# Substitutions at the interface of a nanobody and a rhodanese domain-containing protein

A phenylalanine on a helix of the target, a rhodanese domain-containing protein from candidate-phyla bacteria, marked the site examined here. A methionine, a leucine and an isoleucine extended the nonpolar surface around it, and charged residues lined the edges. All structures and binding changes were computed, and none was measured in the laboratory.

Target sequence: MKPKDLKSKITNKEEFILLDVREREEFEPENTIPGAQNMPMGKVFLEAAKGNLPKDKKIITICKKGGRCEIVARELEKKGYDIEHLEGGIDAWKEEAS

Starting nanobody sequence: QVQLQESGGGLVQAGSSLRLACAATGSTSNIIYMGWYRQAPGKQRGMVAIIADDGDPGYADSVKGRFTISRDNAKNTVYLQMNSLKPEDTATYYCHALALEDDDGSEELYDYWGQGTQVTVSS

Predicted starting complex, target first:
Amino acid sequence: MKPKDLKSKITNKEEFILLDVREREEFEPENTIPGAQNMPMGKVFLEAAKGNLPKDKKIITICKKGGRCEIVARELEKKGYDIEHLEGGIDAWKEEAS
Amino acid sequence: QVQLQESGGGLVQAGSSLRLACAATGSTSNIIYMGWYRQAPGKQRGMVAIIADDGDPGYADSVKGRFTISRDNAKNTVYLQMNSLKPEDTATYYCHALALEDDDGSEELYDYWGQGTQVTVSS
């Protein structure tokens, strides 16, 4: 999805899970999108295999430029998750806000 | 590519213990996690225990508190200590590795499986 689509979901208070798939060292509450939780790419795959990720809720993945979050979304979609990545990542989100 | 070699299965009585081992060779630096799945006749293959390279484990509810997974990163080997075995634990146990590999400029997930080792628990 594009940054404006995510802004609409947030503004409309839609229900979804927002995952920042960057490594823990890259994550700060102030350098992500409001409501995001940090779950590094490898941890996302581990939690999916453990059955700890819901298939009945929308999941949106974010990272800095959209690369890692695209890999996560693409691979979990193959496994039946309702999941998308943020195109262009956090950098594109910040550009949309300005 | 990853190759997986299992060992340690067998026939035991209920209440006994077994220890499974799985050694990974090949392109092991791309492994996200390793672990054990099991399949009884007529059932789907299900996760038993998985562990990431940082030691973070996950367990199926049916084995929690009885099975312990551990990892020796120097040997690229995972171990499953199975205590208090029950007849319901009877299955073929498969080593599994999930790897993120570069395939012609695109990263893809690959599932690697061992040949399986039989664990049979008699009452």
């Amino acid at each position: 999805m594009k940054p404006k689509d995510l802004k609409s979901k947030i503004t409309n208070k839609e229900e979804f899970i927002l995952l920042d798939v960057r490594e823990r060292e890259e994550f700060e509450p102030e350098n992500t999108i409001p409501g995001a939780q940090n779950m590094p790419m490898g941890k996302v795959f581990l939690e999916a295999a453990k059955g700890n990720l819901p298939k009945d809720k929308k999941i949106i993945t974010i990272c800095k430029k959209g690369g890692r979050c695209e890999i996560v979304a693409r691979e979990l979609e193959k496994k039946g998750y309702d999941i998308e990545h943020l195109e262009g990542g956090i950098d594109a989100w910040k550009e949309e806000a300005s | 590519q990853v190759q997986l070699q299992e060992s340690g299965g067998g026939l035991v009585q209920a209440g006994s213990s077994l220890r499974l081992a799985c050694a990974a060779t090949g392109s092991t630096s791309n492994i996200i996690y390793m672990g054990w799945y099991r399949q009884a006749p007529g059932k789907q293959r299900g996760m038993v225990a998985i562990i990431a390279d940082d030691g973070d484990p996950g367990y199926a509810d049916s084995v929690k508190g009885r099975f312990t997974i551990s990892r020796d990163n120097a040997k690229n080997t995972v171990y499953l200590q199975m205590n208090s075995l029950k007849p319901e634990d009877t299955a073929t146990y498969y080593c599994h590795a999930l790897a993120l590999e570069d395939d012609d400029g695109s990263e893809e997930l690959y599932d690697y499986w061992g040949q399986g080792t039989q664990v049979t628990v008699s009452s």

Numbering ran sequentially along each chain and followed no antibody scheme. In the starting model, binder I32 (CDR1), L98 and L109 (both CDR3) gathered around target F45, while binder Y33 (CDR1), I50 and D56 (both CDR2) lay against target L46. A script chose the substitutions, all in the binder. Each variant was built on, and compared with, the best design up to that point, called the template.

## The F45 face and the K50 edge

The binder with P57A+L98Q+E108I was predicted to be a weaker hit than the template. In CDR3, L98 had rested on target F45, and E108 had formed a salt bridge with target K78 while lying near the like-charged E75. P57, in CDR2, had only grazed target K50. The variant could not be placed reliably on the target. A polar amide beside the aromatic ring and the removal of a charge pair were both plausible costs, but they could not be separated.

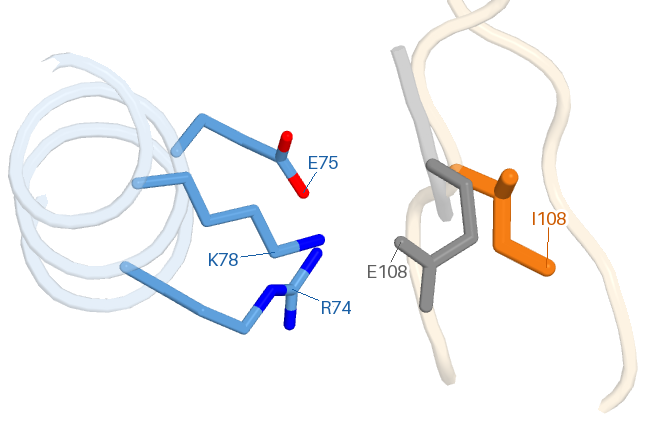
E108I, laid onto the earlier design's pose near target R74, E75 and K78, with the old side chain gray, the new one orange and target residues blue. Each close-up shows one of several predicted models, with close polar atoms joined by dashes; the discussion ignores those that don't recur across predictions.

The predicted outcome of G58A for engagement of the target was an improvement. The CDR2 glycine had scarcely reached target K50, whereas alanine sat against it, probably because a methyl group suited the lysine's aliphatic stem. Binder D56 added a salt bridge to K50, and binder I32 and L100 gained contact with target M41 and R68, respectively. Binder M47 and I50 lost K50, and Y33 lost target A49. G58A was carried forward.

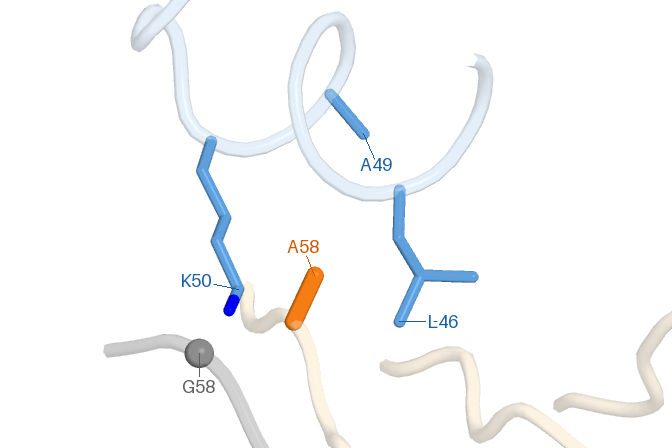
G58A beside target L46, A49 and K50.

Carrying A52F+L98I+L100I, the binder was expected to attach much less firmly. A52, in CDR2, had lain at the fringe of target L46, while L98 had covered target F45 and L100 had met target M41 and R68. No dependable binding mode emerged. All three replacements were nonpolar, which suggested a problem of shape, from either the rigid ring or the β-branched isoleucines.

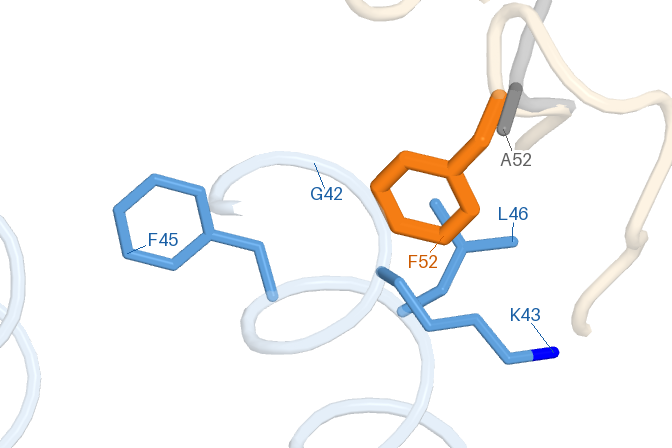
A52F, laid onto the earlier design's pose near target G42, K43, F45 and L46.

## CDR2 beside K43 and K50

Under A52S+D56G+L100Q, predicted affinity went down sharply. Binder D56 had bridged target K43 and K50 and leaned on L46, despite the nearby acid E47. Glycine could provide none of those side-chain contacts. Positions 52 and 100 also turned polar beside target L46 and M41, respectively. The resulting model was too uncertain to apportion the loss.

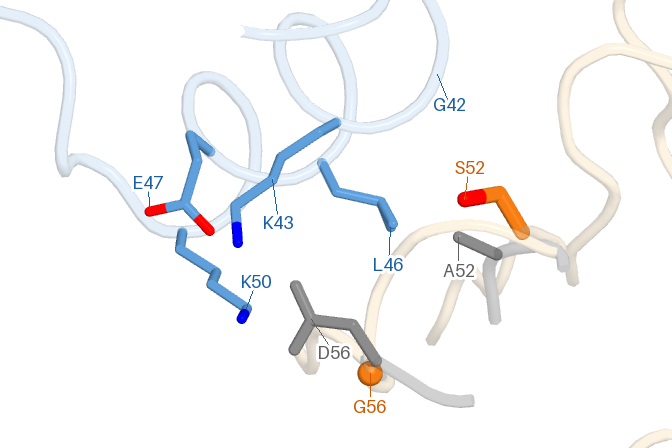
D56G and A52S near target K43, L46, E47 and K50.

In terms of predicted binding, A52S+D56E was a long step backward from the template. Again, the binder found no convincing position. Because glutamate preserved the charge, an acid at position 56 was evidently insufficient in this combination. Its extra methylene may have misaligned the carboxylate with the target lysines, or the serine hydroxyl may have been unwelcome beside target L46.

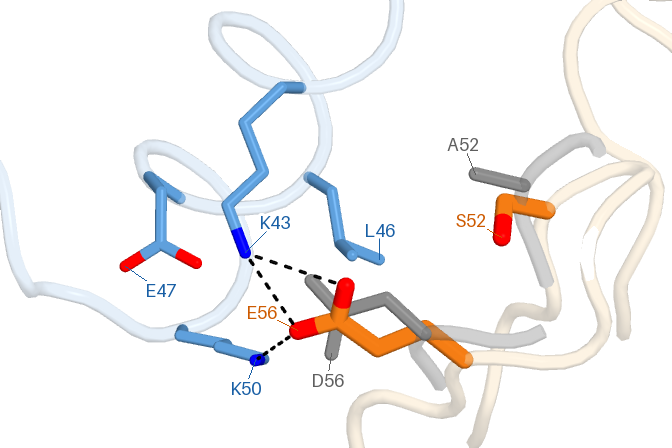
D56E and A52S near target K43, L46, E47 and K50.

The binder with P57D+E107F was modelled as a weaker hit than the template. Aspartate at position 57 remained as peripheral to target L46 and K50 as proline had been. In CDR3, E107 had only brushed target R68 and I71, and phenylalanine settled on I71, but binder Y33 lost the contact it made with target F45 in the template. The new peripheral contact may not have offset this loss at the center.

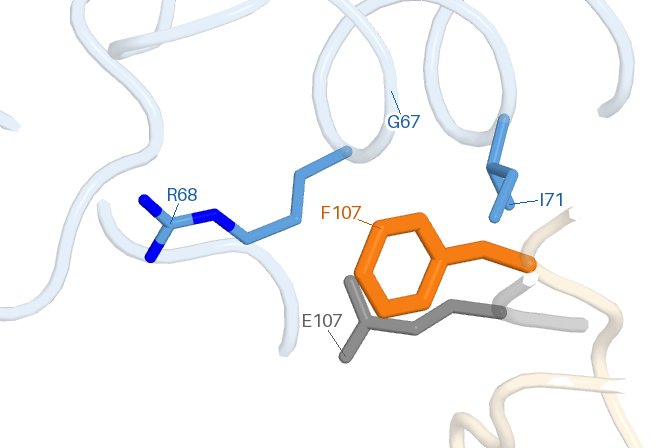
E107F beside target G67, R68 and I71.

The computed outcome of Y33W+D56E+P57D for engagement of the target was a large loss. The substitutions enlarged the ring that had met target F45, lengthened the acid that had bridged target K43 and K50, and put another acid next to it. No trustworthy complex was obtained. D56E had now appeared in two poor variants, although its companions could also have been responsible.

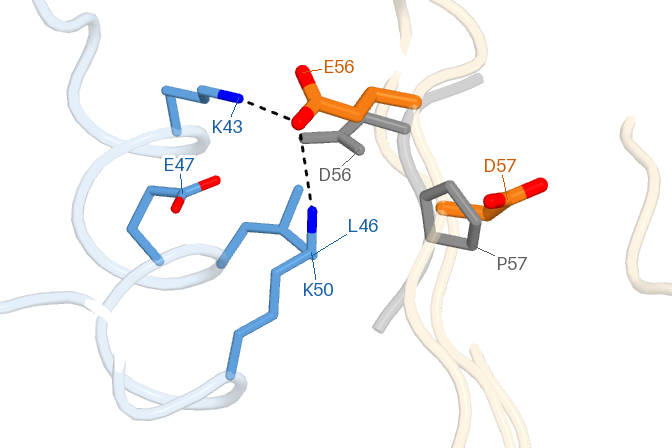
D56E and P57D near target K43, L46, E47 and K50.

## The M41 and R68 patch

Carrying L100R, the binder was predicted to attach far less firmly. Leucine had lain against target M41 and R68, and with arginine the binder had no well-defined placement. This single substitution implicated position 100 directly. A positive charge was probably ill suited to both the nonpolar methionine and the neighboring arginine.

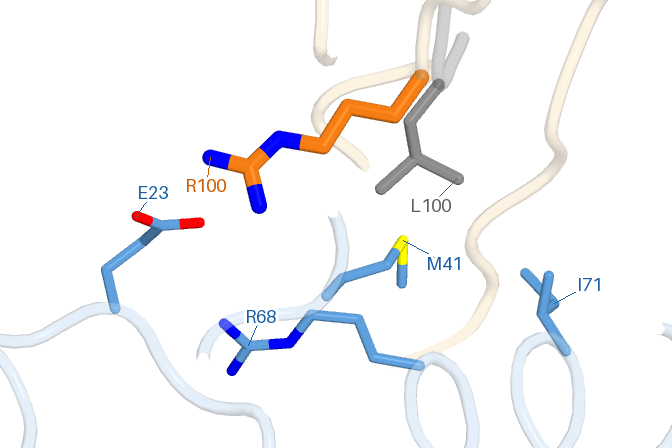
L100R near target E23, M41, R68 and I71.

Under L100E, expected affinity also fell steeply, and the docking was again unresolved. Glutamate might in principle have paired with target R68, yet it did not replace the leucine's contribution. Losses with both charges suggested that this position needed nonpolar contact with M41 and the hydrocarbon part of R68.

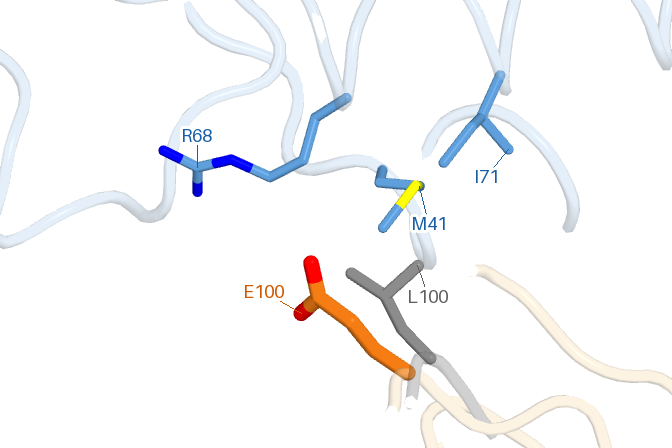
L100E near target M41, R68 and I71.

## CDR1 and CDR2 along the M41–K50 stretch

In terms of modelled binding, A58Y was neither a gain nor a loss relative to the template. Alanine had met target K50, and tyrosine spread over L46 and A49 as well. Binder D53, however, came close to the like-charged target E23, which may have canceled any benefit. The position had room for a ring, but the template kept alanine.

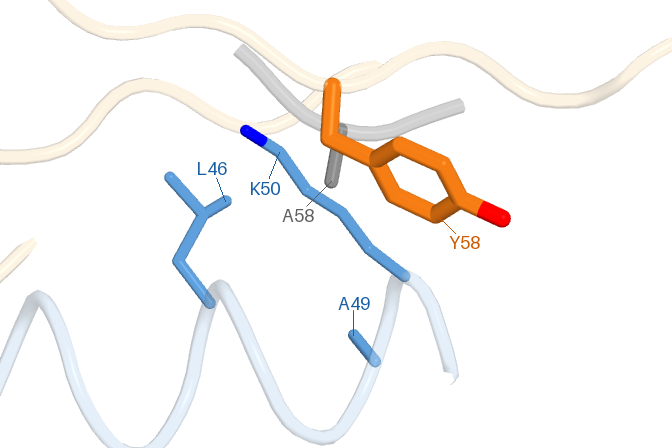
A58Y beside target L46, A49 and K50.

The binder with Y33W+E107L was predicted to be a much weaker hit than the template. Tryptophan retained the tyrosine's contact with target F45 and added L46. Leucine met target G67, whereas glutamate had skirted R68 and I71, and binder P57 gained a backbone hydrogen bond to target K50. These apparently favorable contacts did not explain the loss.

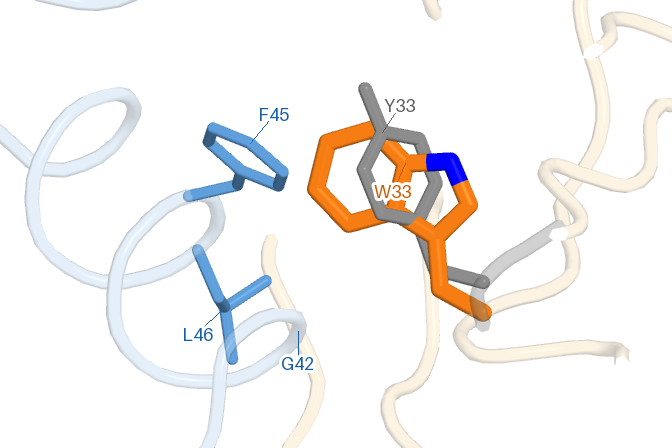
Y33W beside target G42, F45 and L46.

The predicted outcome of I32V+P57A for engagement of the target was an improvement. Isoleucine had touched target M41, G42 and F45, and the shorter valine kept only M41. Alanine, like proline, stayed at the margin of target L46 and K50. Binder D56 lost contact with L46, and A58 with K50. The contacts offered no clear reason for the gain, and neither substitution could be credited alone. Both entered the template.

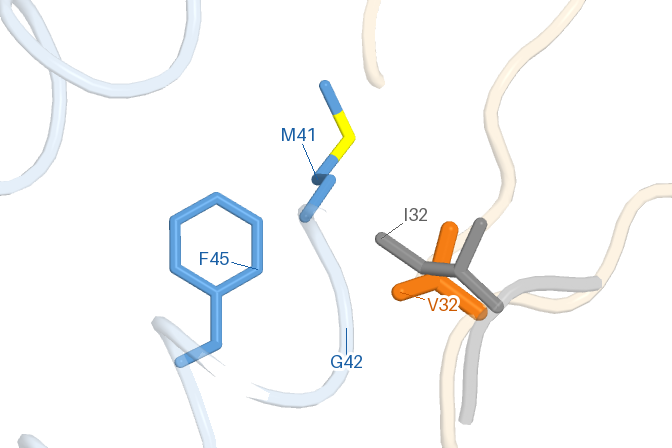
I32V beside target M41, G42 and F45.

Carrying A52L+G55S+A99S, the binder was expected to attach more firmly. In this template A52 had rested on target L46, and leucine extended the contact to G42 and K43. Binder D56 regained L46 and A58 met both L46 and K50, although Y33 lost a contact with L46. Positions 55 (CDR2) and 99 (CDR3) had no persistent target contact before or after. Leucine filling the space over the target's glycine was the simplest interpretation, but the serines could have influenced loop shape. All three were retained.

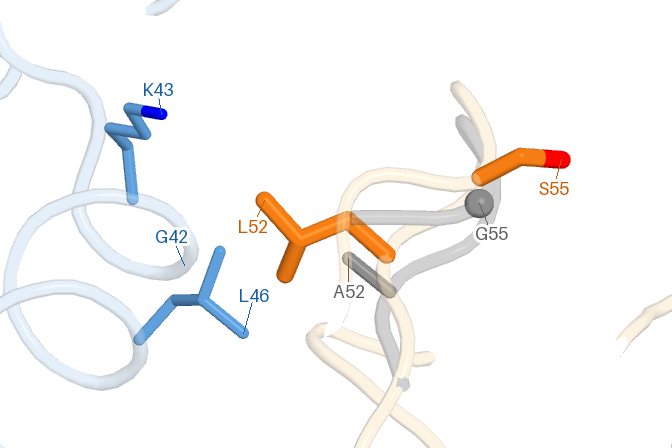
A52L and G55S near target G42, K43 and L46.

## CDR3 and CDR2 across the site

Under L100F, predicted affinity held steady. Phenylalanine preserved the leucine's contacts with target M41 and R68 and also reached I71. Its tolerance, set against the losses with arginine and glutamate, supported a preference for nonpolar side chains here. The added bulk brought no evident advantage, and leucine stayed in the template.

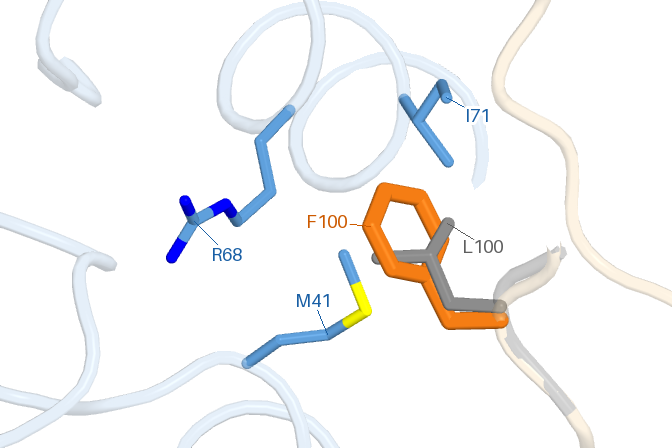
L100F beside target M41, R68 and I71.

In terms of computed binding, I50N+A58G was a major step backward from the template. Binder I50 had lain against target L46, whereas asparagine only skimmed L46 and A49. Reverting position 58 to glycine likewise loosened its contact with L46 and K50. Both substitutions stripped nonpolar cover from L46, a likely cause that agreed with the earlier gain from G58A.

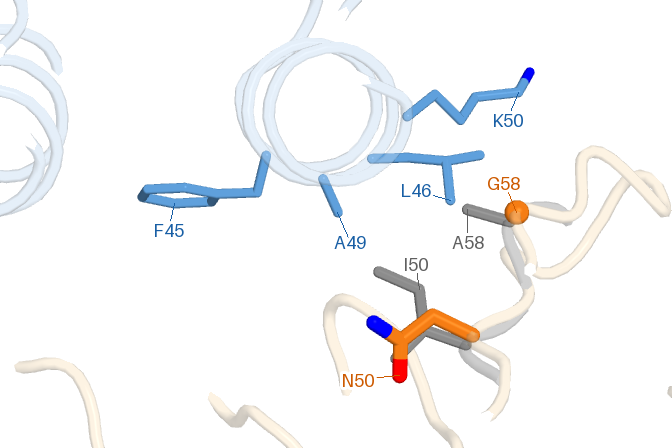
A58G and I50N near target F45, L46, A49 and K50.

The binder with D56S+A58F was predicted to be a far weaker hit than the template. Serine removed the charge that had paired with target K43 and K50, and phenylalanine replaced the methyl group against L46 and K50. The binder's position became indeterminate. Since tyrosine had been tolerated at position 58 in an earlier template, suspicion fell mainly on D56S, though it was not tested alone.

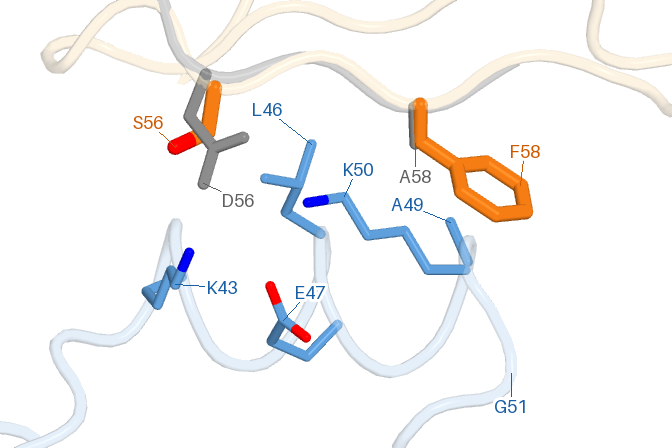
A58F and D56S, laid onto the earlier design's pose near target K43, L46, E47 and K50.

The modelled outcome of E107F+E108W for engagement of the target was a loss. Phenylalanine lay against target G67, R68 and I71, where E107 had made only glancing contact. Binder E108 had formed a salt bridge with target R74 in this template, and tryptophan merely grazed I71. Trading a charge pair for aromatic bulk may have been unfavorable at this polar rim.

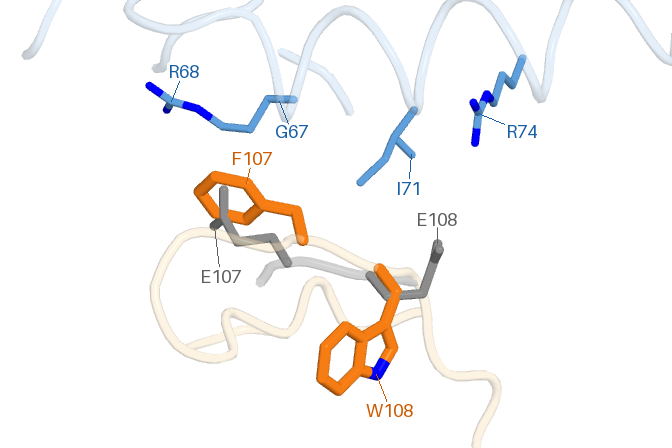
E107F and E108W near target G67, R68, I71 and R74.

## The interface as a whole

The best design overall carried I32V+A52L+G55S+P57A+G58A+A99S. It was predicted to bind far better than the starting nanobody, and its interface was modelled with confidence.

Final nanobody sequence: QVQLQESGGGLVQAGSSLRLACAATGSTSNIVYMGWYRQAPGKQRGMVAIILDDSDAAYADSVKGRFTISRDNAKNTVYLQMNSLKPEDTATYYCHALSLEDDDGSEELYDYWGQGTQVTVSS

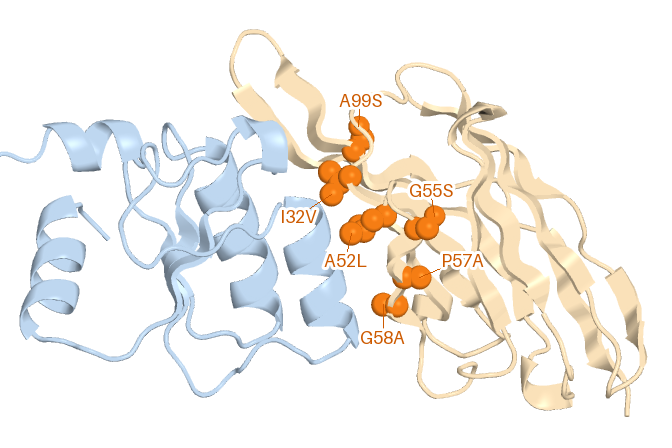
The final complex, with the target pale blue, the binder pale orange and side chains that differ from the start as orange spheres.

The predictions favored a nonpolar center with acids placed against the basic rim. Binder Y33, L98 and L109 covered target F45, with L109 also reaching I71 and E75. Binder I50, L52 and A58 surrounded target L46, and position 58 did better with alanine or tyrosine than the glycine comparison would alone require, with no advantage for the larger of the two. Target M41 was met by binder V32 and L100, and position 100 accepted leucine or phenylalanine but neither charge tested. At the rim, the favored arrangement paired binder D56 with target K43 and K50, and binder E108 with target R74.

Every variant that replaced D56, L98 or E108, enlarged Y33 to tryptophan, or made position 107 hydrophobic was predicted to bind more weakly, although each included other substitutions. On that evidence, the predictions favored keeping the short acid at 56 and the acid at 108, avoiding polar side chains against target M41, F45 and L46, and not adding bulk merely to make more contact.